Target, a CheW-like domain-containing protein: MQRTEDVFDYLDWINGQVEAHAVGLPRNEDHVRTWQGILFAVDGRRMLVALDEVRAIVTPPRQVALPGAKPWVVGLANLRGELTGVFDLARFWFDNPAPASRHSVVFLAKRAQAASAFLVERSYGIRQVPYGEERPLSESEHHGDLAALPGFHQEVRLNDEWLPVMEFGSLLENDQFHNAVA

Starting minibinder, 74 residues: PSPPVRMALFMFQLLRVGAEAVIEDGVSREFLKGLIASLRKVARTLAEEAKTDPYVRRKKEEAERLVRELEKLQ

The predicted pose of the binder on its target:
């Protein structure tokens, strides 16, 4: 049996795959590594957090206020059977309270030791974010003021927009965040 | 302190404020049960390092005291 014909058929198949991708079929998923981020807003700013850092997204619960806590501590709430701290990120980062809005949601952080939840202005859902399109916030044209704030280190380009990346892990380790009552 | 203990101490500062408010003013029974459960978890998380760290020991003892006070309200 002639093996040359088998190789030629294989090359034809490869050519078909290349042309399909070249004429607008989505090859990016096949060749570009991505991560999943949640697009959300705080204080009118659009930003991303890795899906892997979020345990759940829920509507804002009823909280018990904590007198003497910092203003960005909204209170304690029972979330999914667990007593959880609720924190206003707009107040924490920018000294602006989150506006009352039917779009407001709370992100439960994915940490074994921390029952922590973050109030945000709204969520826009999940995005596929390419690796290799990031830069430090110190190089940012529009978001450089975030470089000095807890939880921010980089921004990524997504659909020709630069978006800051918020890191819950870094925020939860920050000394200012840990000074919630003093 | 180790990362689990550091996070437990963070939660304790919030739970302490909540417990003190409950002792003074009262709250729902569901919230009270949640406070007691959470403070017990803090005390358990602190237990090993409390053997060798006086600051952690004092916070563990404080959490246990608050549990006893809150249990009187049930």
């Amino acid at each position: 049996m002639q093996r040359t014909e088998d190789v030629f058929d294989y090359l034809d198949w490869i050519n078909g795959q290349v042309e399909a991708h070249a004429v607008g079929l989505p090859r990016n998923e096949d060749h570009v590594r991505t991560w999943q981020g949640i697009l959300f807003a705080v204080d009118g700013r659009r930003m991303l957090v890795a899906l892997d850092e979020v345990r759940a997204i829920v509507t804002p619960p009823r909280q018990v206020a904590l007198p003497g806590a910092k203003p960005w501590v909204v209170g304690l709430a029972n979330l999914r059977g667990e007593l959880t701290g609720v924190f206003d990120l707009a107040r924490f980062w920018f000294d602006n309270p989150a506006p009352a809005s039917r779009h407001s949601v709370v992100f439960l952080a994915k940490r074994a030791q921390a029952a922590s939840a973050f109030l945000v202005e709204r969520s826009y859902g999940i995005r596929q974010v390419p690796y290799g399109e990031e830069r430090p916030l110190s190089e940012s044209e529009h978001h450089g003021d975030l470089a000095a704030l807890p939880g921010f280190h980089q921004e990524v380009r997504l659909n020709d927009e630069w978006l800051p990346v918020m890191e819950f892990g870094s925020l939860l380790e920050n000394d200012q965040f840990h000074n919630a009552v003093a | 302190p180790s990362p689990p203990v550091r996070m437990a101490l963070f939660m304790f500062q919030l739970l302490r404020v909540g417990a003190e408010a409950v002792i003074e003013d009262g709250v729902s029974r569901e919230f009270l049960k949640g406070l007691i459960a959470s403070l017990r978890k803090v005390a358990r998380t602190l237990a090993e390092e409390a053997k060798t760290d006086p600051y952690v020991r004092r916070k563990k003892e404080e959490a246990e005291r608050l549990v006893r006070e809150l249990e009187k309200l049930q």

The site on the target combined hydrophobic strand residues (Leu76, Leu83, Phe87), loops around Leu66 and Ala114, and the C-terminal stretch from Glu173 to Val181. The binder's first helix made most of the contacts, while its second lay over the target's Leu83 and Glu82. No experimental data stand behind what follows: the structures and binding outcomes are all predictions. Each mutant was made from, and compared with, the best design so far, called the reference.

Let's talk about P4V with F10A. The pair was predicted to hurt binding badly. In the first helix, Val4 kept proline's contact with target Gln113. Phe10 had rested against the target's Phe87, Phe177 and His178, but alanine reached only His178, and the binder's Arg6 and Gln13 lost polar contacts. Removing the ring was the likelier cause, though the mutations weren't separated.

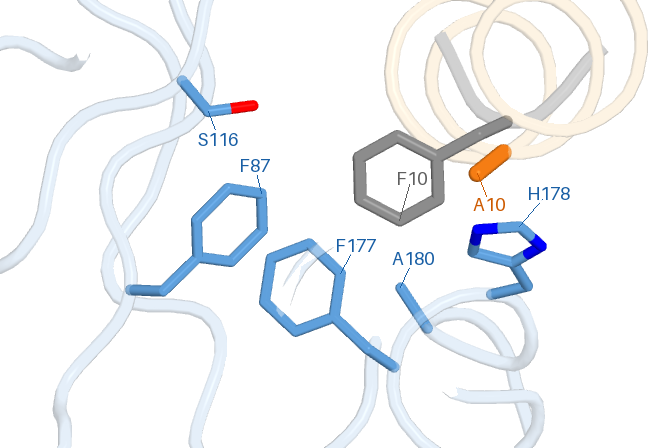
F10A, with the old side chain in gray, the new one in orange, and target residues including Phe87, Phe177 and His178 in blue. Throughout, dashed lines are the polar contacts of just the one model drawn; the text follows the consensus of the predictions, so the two can differ.

For F10Y, the binding outlook was likely negative. Tyrosine kept the ring's contacts, touched target Ala180 and hydrogen-bonded to the backbone of target Phe177. Those additions don't explain a loss, though partly burying a hydroxyl may have cost more than the bond repaid.

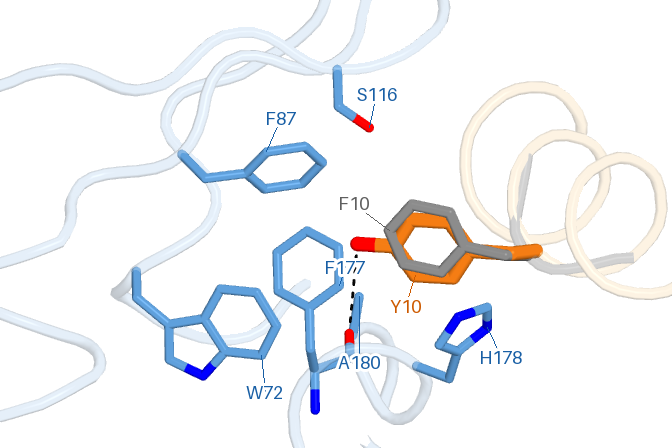
F10Y beside target Trp72, Phe87, Phe177 and His178.

Consider P4H with F31W. Relative to the reference, predicted affinity was lowered. His4 still touched target Gln113. In the second helix, Trp31 retained phenylalanine's contacts with the target's Val64, Leu76 and Leu83 and added Ala77. The larger ring may have fitted less comfortably, but the contacts didn't identify a culprit.

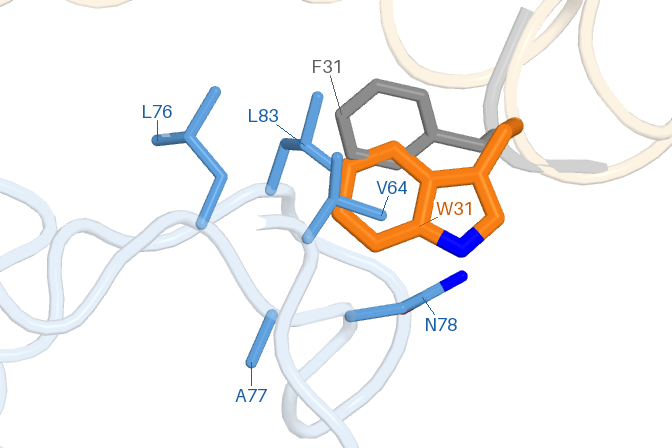
F31W with target Val64, Leu76, Ala77 and Leu83.

Taken together, P4Q and V17W appeared binding-neutral in the prediction. Gln4 stayed against target Gln113. In the first helix, Trp17 kept the target's Leu66 and Val181 while trading Pro67 for Gly68 and Ala69. The binder's Gln13 lost hydrogen bonds to the target's tail, so gains and losses may have cancelled.

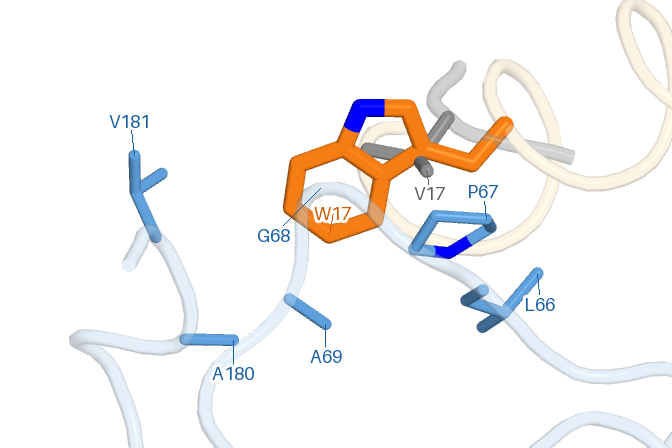
V17W near target Leu66 through Ala69 and Val181.

Introduced into the reference, L14D and G18S produced a large loss in predicted binding, and the complex could no longer be modelled reliably. The binder's Leu14 had nestled against target Leu66 and Phe87, while Gly18 only grazed Leu66. A carboxylate on that greasy surface would be costly, although serine could also have crowded the fit.

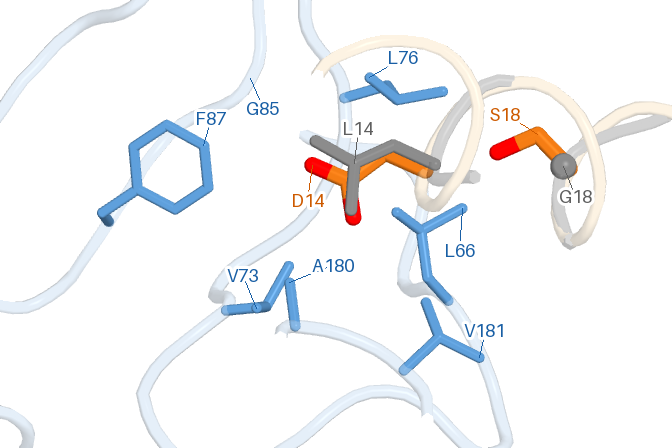
L14D and G18S overlaid on the reference pose, near target Leu66, Leu76 and Phe87.

Let's talk about R6S with F10E. These were predicted to hurt binding severely, leaving no dependable bound arrangement. The binder's Arg6 had formed a salt bridge with target Asp175 and hydrogen bonds with His178 and the Glu173 backbone. The mutant gave up that arginine and put a negative charge where Phe10 had met aromatic rings, and either could have mattered.

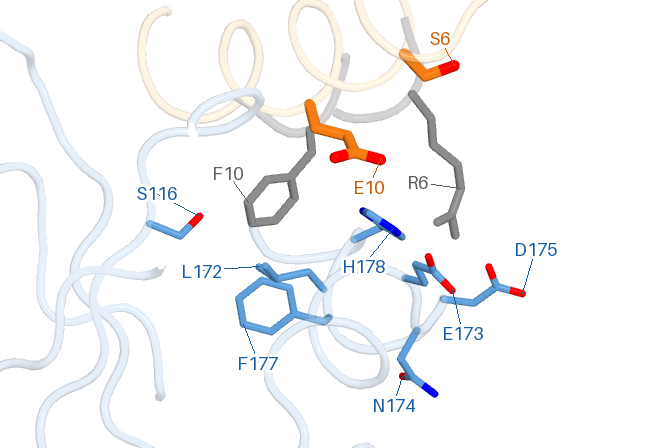
R6S and F10E with target Glu173, Asp175, Phe177 and His178.

The binding outlook for R6G with S38L was likely negative. Gly6 lost arginine's polar contacts and only brushed target His178. In the second helix, Leu38 leaned on target Leu83, which serine had hardly reached, but the salt bridge from binder Lys41 to target Glu82 disappeared. Glycine's flexibility, leucine's bulk or both may have been responsible.

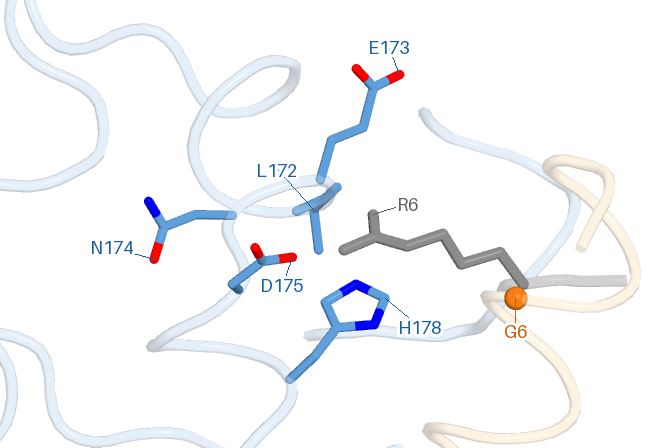
R6G facing target Glu173, Asp175 and His178.

Consider V17P. Computed affinity was sharply lowered. Valine had fitted against the target's Leu66, Pro67 and Val181, whereas proline kept only a glancing contact with Leu66. Proline also lacks the backbone NH needed for helical hydrogen bonding, so it probably disturbed the first helix too.

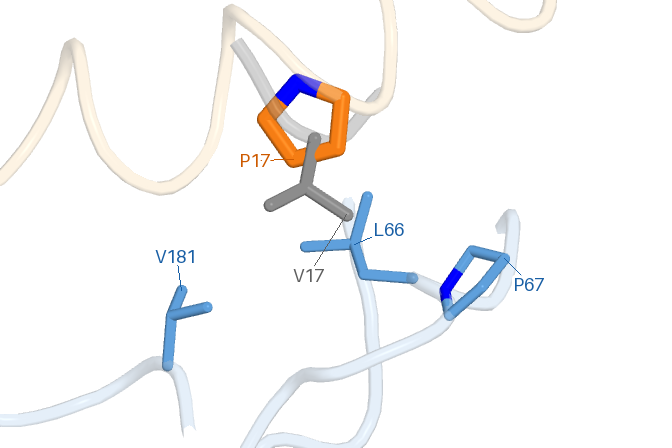
V17P with target Leu66, Pro67 and Val181.

Taken as a pair, M7G and A21V appeared to favor predicted binding strongly, and this mutant became the reference. Gly7 largely surrendered methionine's contacts with target Gln113 and Ala114, which the binder's Pro3 and Phe10 picked up, respectively. Further along the first helix, Val21 reached target Pro67, where alanine had made no steady contact. Less bulk may have let the helix settle while valine extended the hydrophobic interface, but neither mutation can take sole credit.

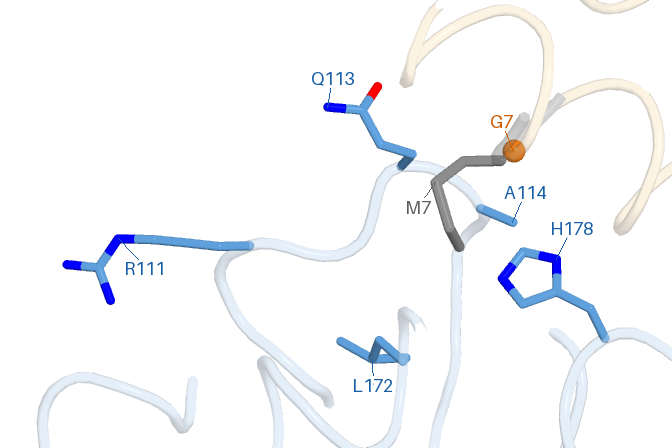
M7G near target Gln113, Ala114 and His178.

Introduced into this new reference, F10Q produced essentially no net change in predicted binding. Glutamine lost contact with the target's Phe87, Ala114 and Ala180, but stayed against Phe177 and His178 and hydrogen-bonded to the Phe177 backbone. A ring was apparently dispensable in this background. Perhaps flexible glutamine made that bond more comfortably than tyrosine had, though the two were tested in different references.

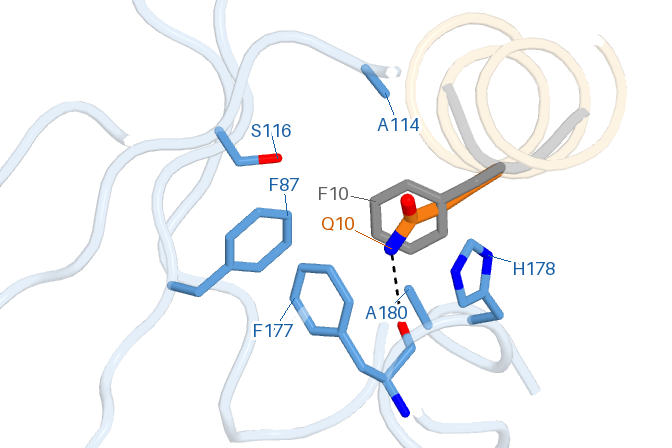
F10Q among target Phe87, Ala114, Phe177 and His178.

Let's talk about L15V with S38K. The combination was predicted to hurt binding heavily, and no trustworthy placement of the binder emerged. Both original residues had only skimmed target Leu83, with Leu15 also grazing Leu76, so lost contacts explain little. Lysine may have brought bulk and charge too near those leucines, and valine suits helices less well than leucine.

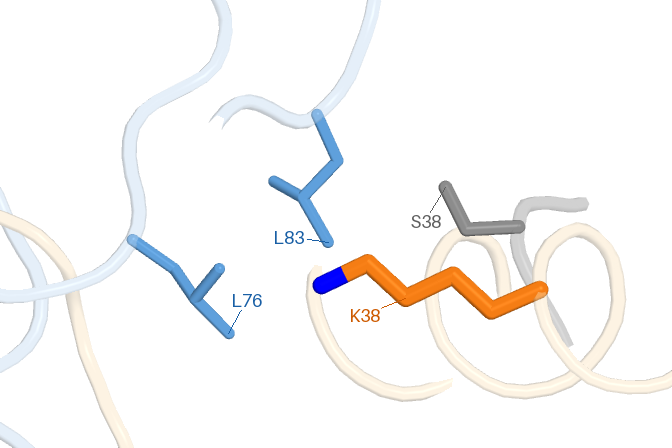
S38K overlaid on the reference pose, beside target Leu76 and Leu83.

For R6S alone, the binding outlook was likely neutral. Serine lost both the salt bridge to target Asp175 and the hydrogen bond to the Glu173 backbone, and scarcely met His178. Such polar contacts often earn little because water competes for them. This pointed toward F10E as the trouble in the earlier pair, although the reference had since changed.

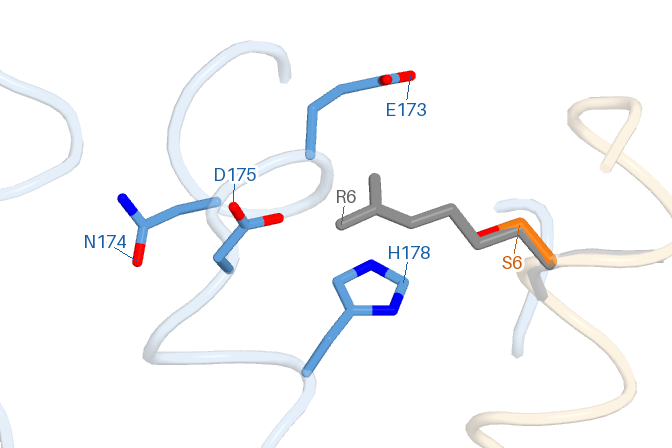
R6S opposite target Glu173, Asp175 and His178.

Consider Q13M. Modelled affinity was neither clearly raised nor lowered. In the first helix, Gln13 had hydrogen-bonded to the backbone of the target's His178, Ala180 and Val181. Methionine instead made nonpolar contact with Ala180 and Val181, apparently an even exchange.

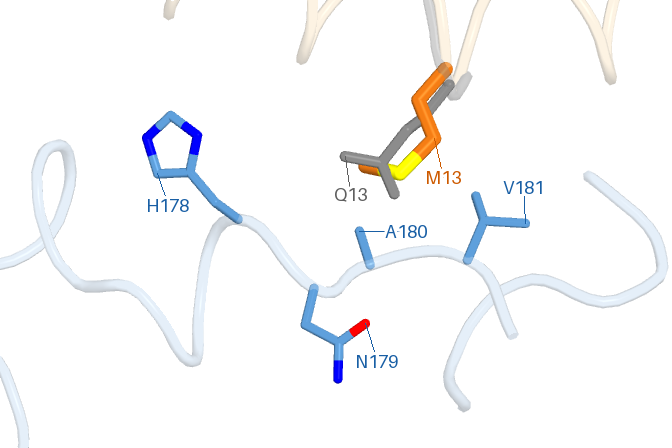
Q13M along target His178 through Val181.

Taken together, K33E and S38A appeared to favor binding in the prediction, and both second-helix mutations were carried forward. Position 33 had no steady target contact before or after, while Ala38 settled against target Leu83. The binder also gained a salt bridge from Arg6 to target Glu173 and a contact from Glu30 to target Asn78. A small, nonpolar helix former plausibly suited position 38, but its contribution wasn't isolated.

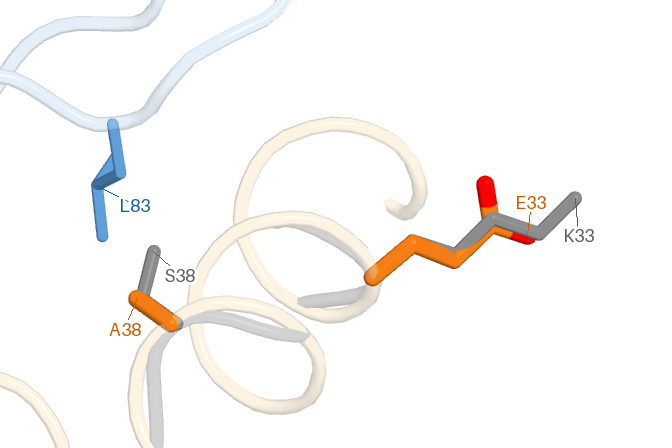
S38A and K33E, shown with target Leu83.

Introduced into the updated reference, M11R and K41R produced a steep loss in predicted binding, with no convincing model of the complex. The binder's Met11 had lain against target Ala114 and Ala115, and Lys41 had paired with target Glu82. Since K41R preserved the charge, forcing arginine into methionine's nonpolar spot was the more probable cause.

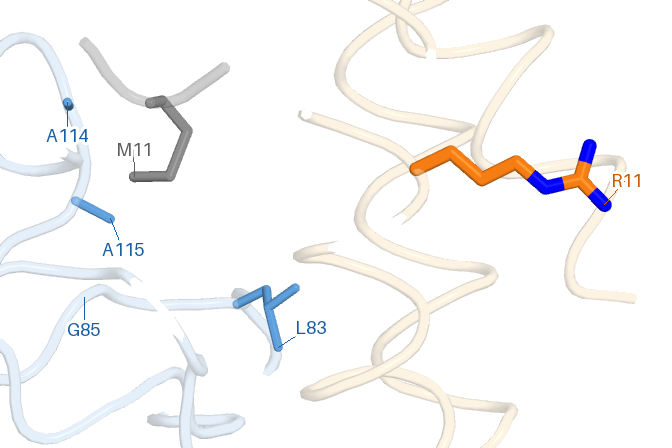
M11R overlaid on the reference pose, near target Leu83, Gly85, Ala114 and Ala115.

The binding outlook for D25K with R40K was likely neutral. Neither position, one on each helix, steadily touched the target in either form, which probably explains why even a charge reversal was tolerated. Elsewhere, binder Val21 gained contact with target Val64, and binder Arg6 lost its salt bridge to Glu173.

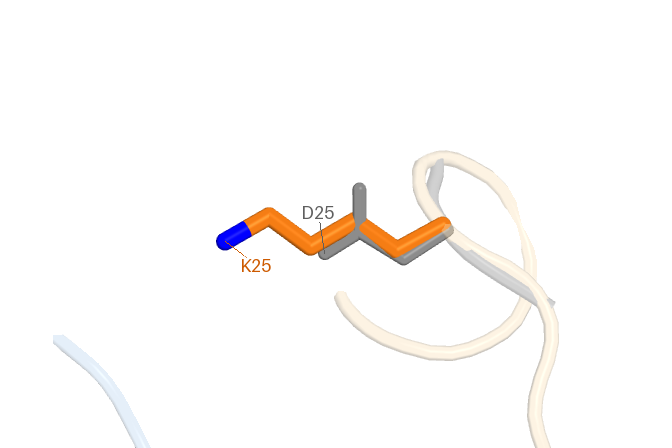
D25K, with no target residue close enough to draw.

Consider V22A. Relative to the reference, predicted affinity was raised, and the mutation was kept. Neither side chain at this first-helix position made steady target contact. Binder Val21 gained target Val64, while binder Ala38 lost its contact with Leu83. The same Val64 contact had appeared in the preceding neutral mutant, so the contacts don't explain the gain. A subtle shift between the helices is one possibility.

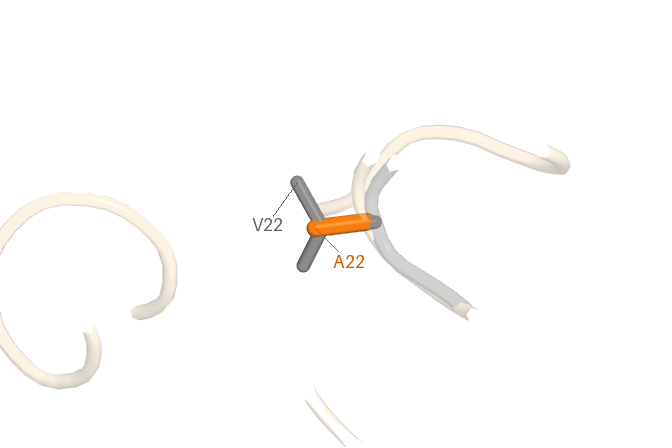
V22A, with no target residue near enough to show.

That mutant was the best overall, carrying M7G, A21V, V22A, K33E and S38A. It had a confidently modelled interface and was predicted to bind far better than the start.

Final sequence: PSPPVRGALFMFQLLRVGAEVAIEDGVSREFLEGLIAALRKVARTLAEEAKTDPYVRRKKEEAERLVRELEKLQ

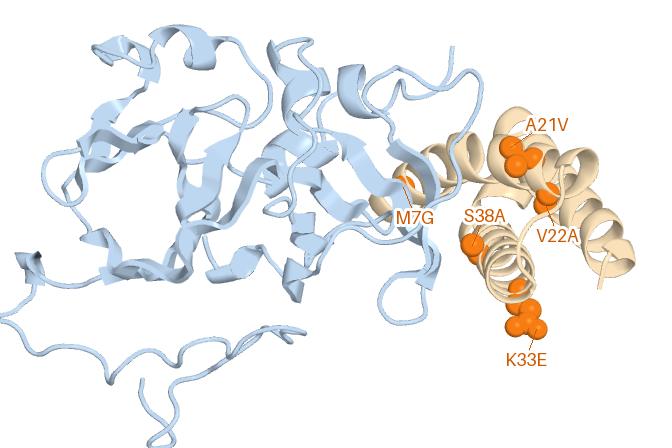
The final complex, with the target in pale blue, the binder in pale orange and side chains that differ from the start as orange spheres.

For this target, the predictions favored a largely hydrophobic binder face. On the first helix, that meant Met11 against target Ala114 and Ala115, Leu14 against Leu66, Leu76 and Phe87, and valines at 17 and 21 around Pro67. On the second, Phe31 and Leu35 covered target Leu83, with Lys41 pairing with Glu82 nearby. Binder position 10, facing target Phe177 and His178, did well with phenylalanine, tolerated glutamine in a later background and fared worse with tyrosine.

The favored designs also had small residues at binder positions 7, 22 and 38, although only 22 was tested alone. The polar contacts of Arg6 and Gln13 could each be given up at little predicted cost. The things to avoid were proline at 17 and, judging from paired mutations, alanine at 10 and charged side chains at 10, 11, 14 or 38.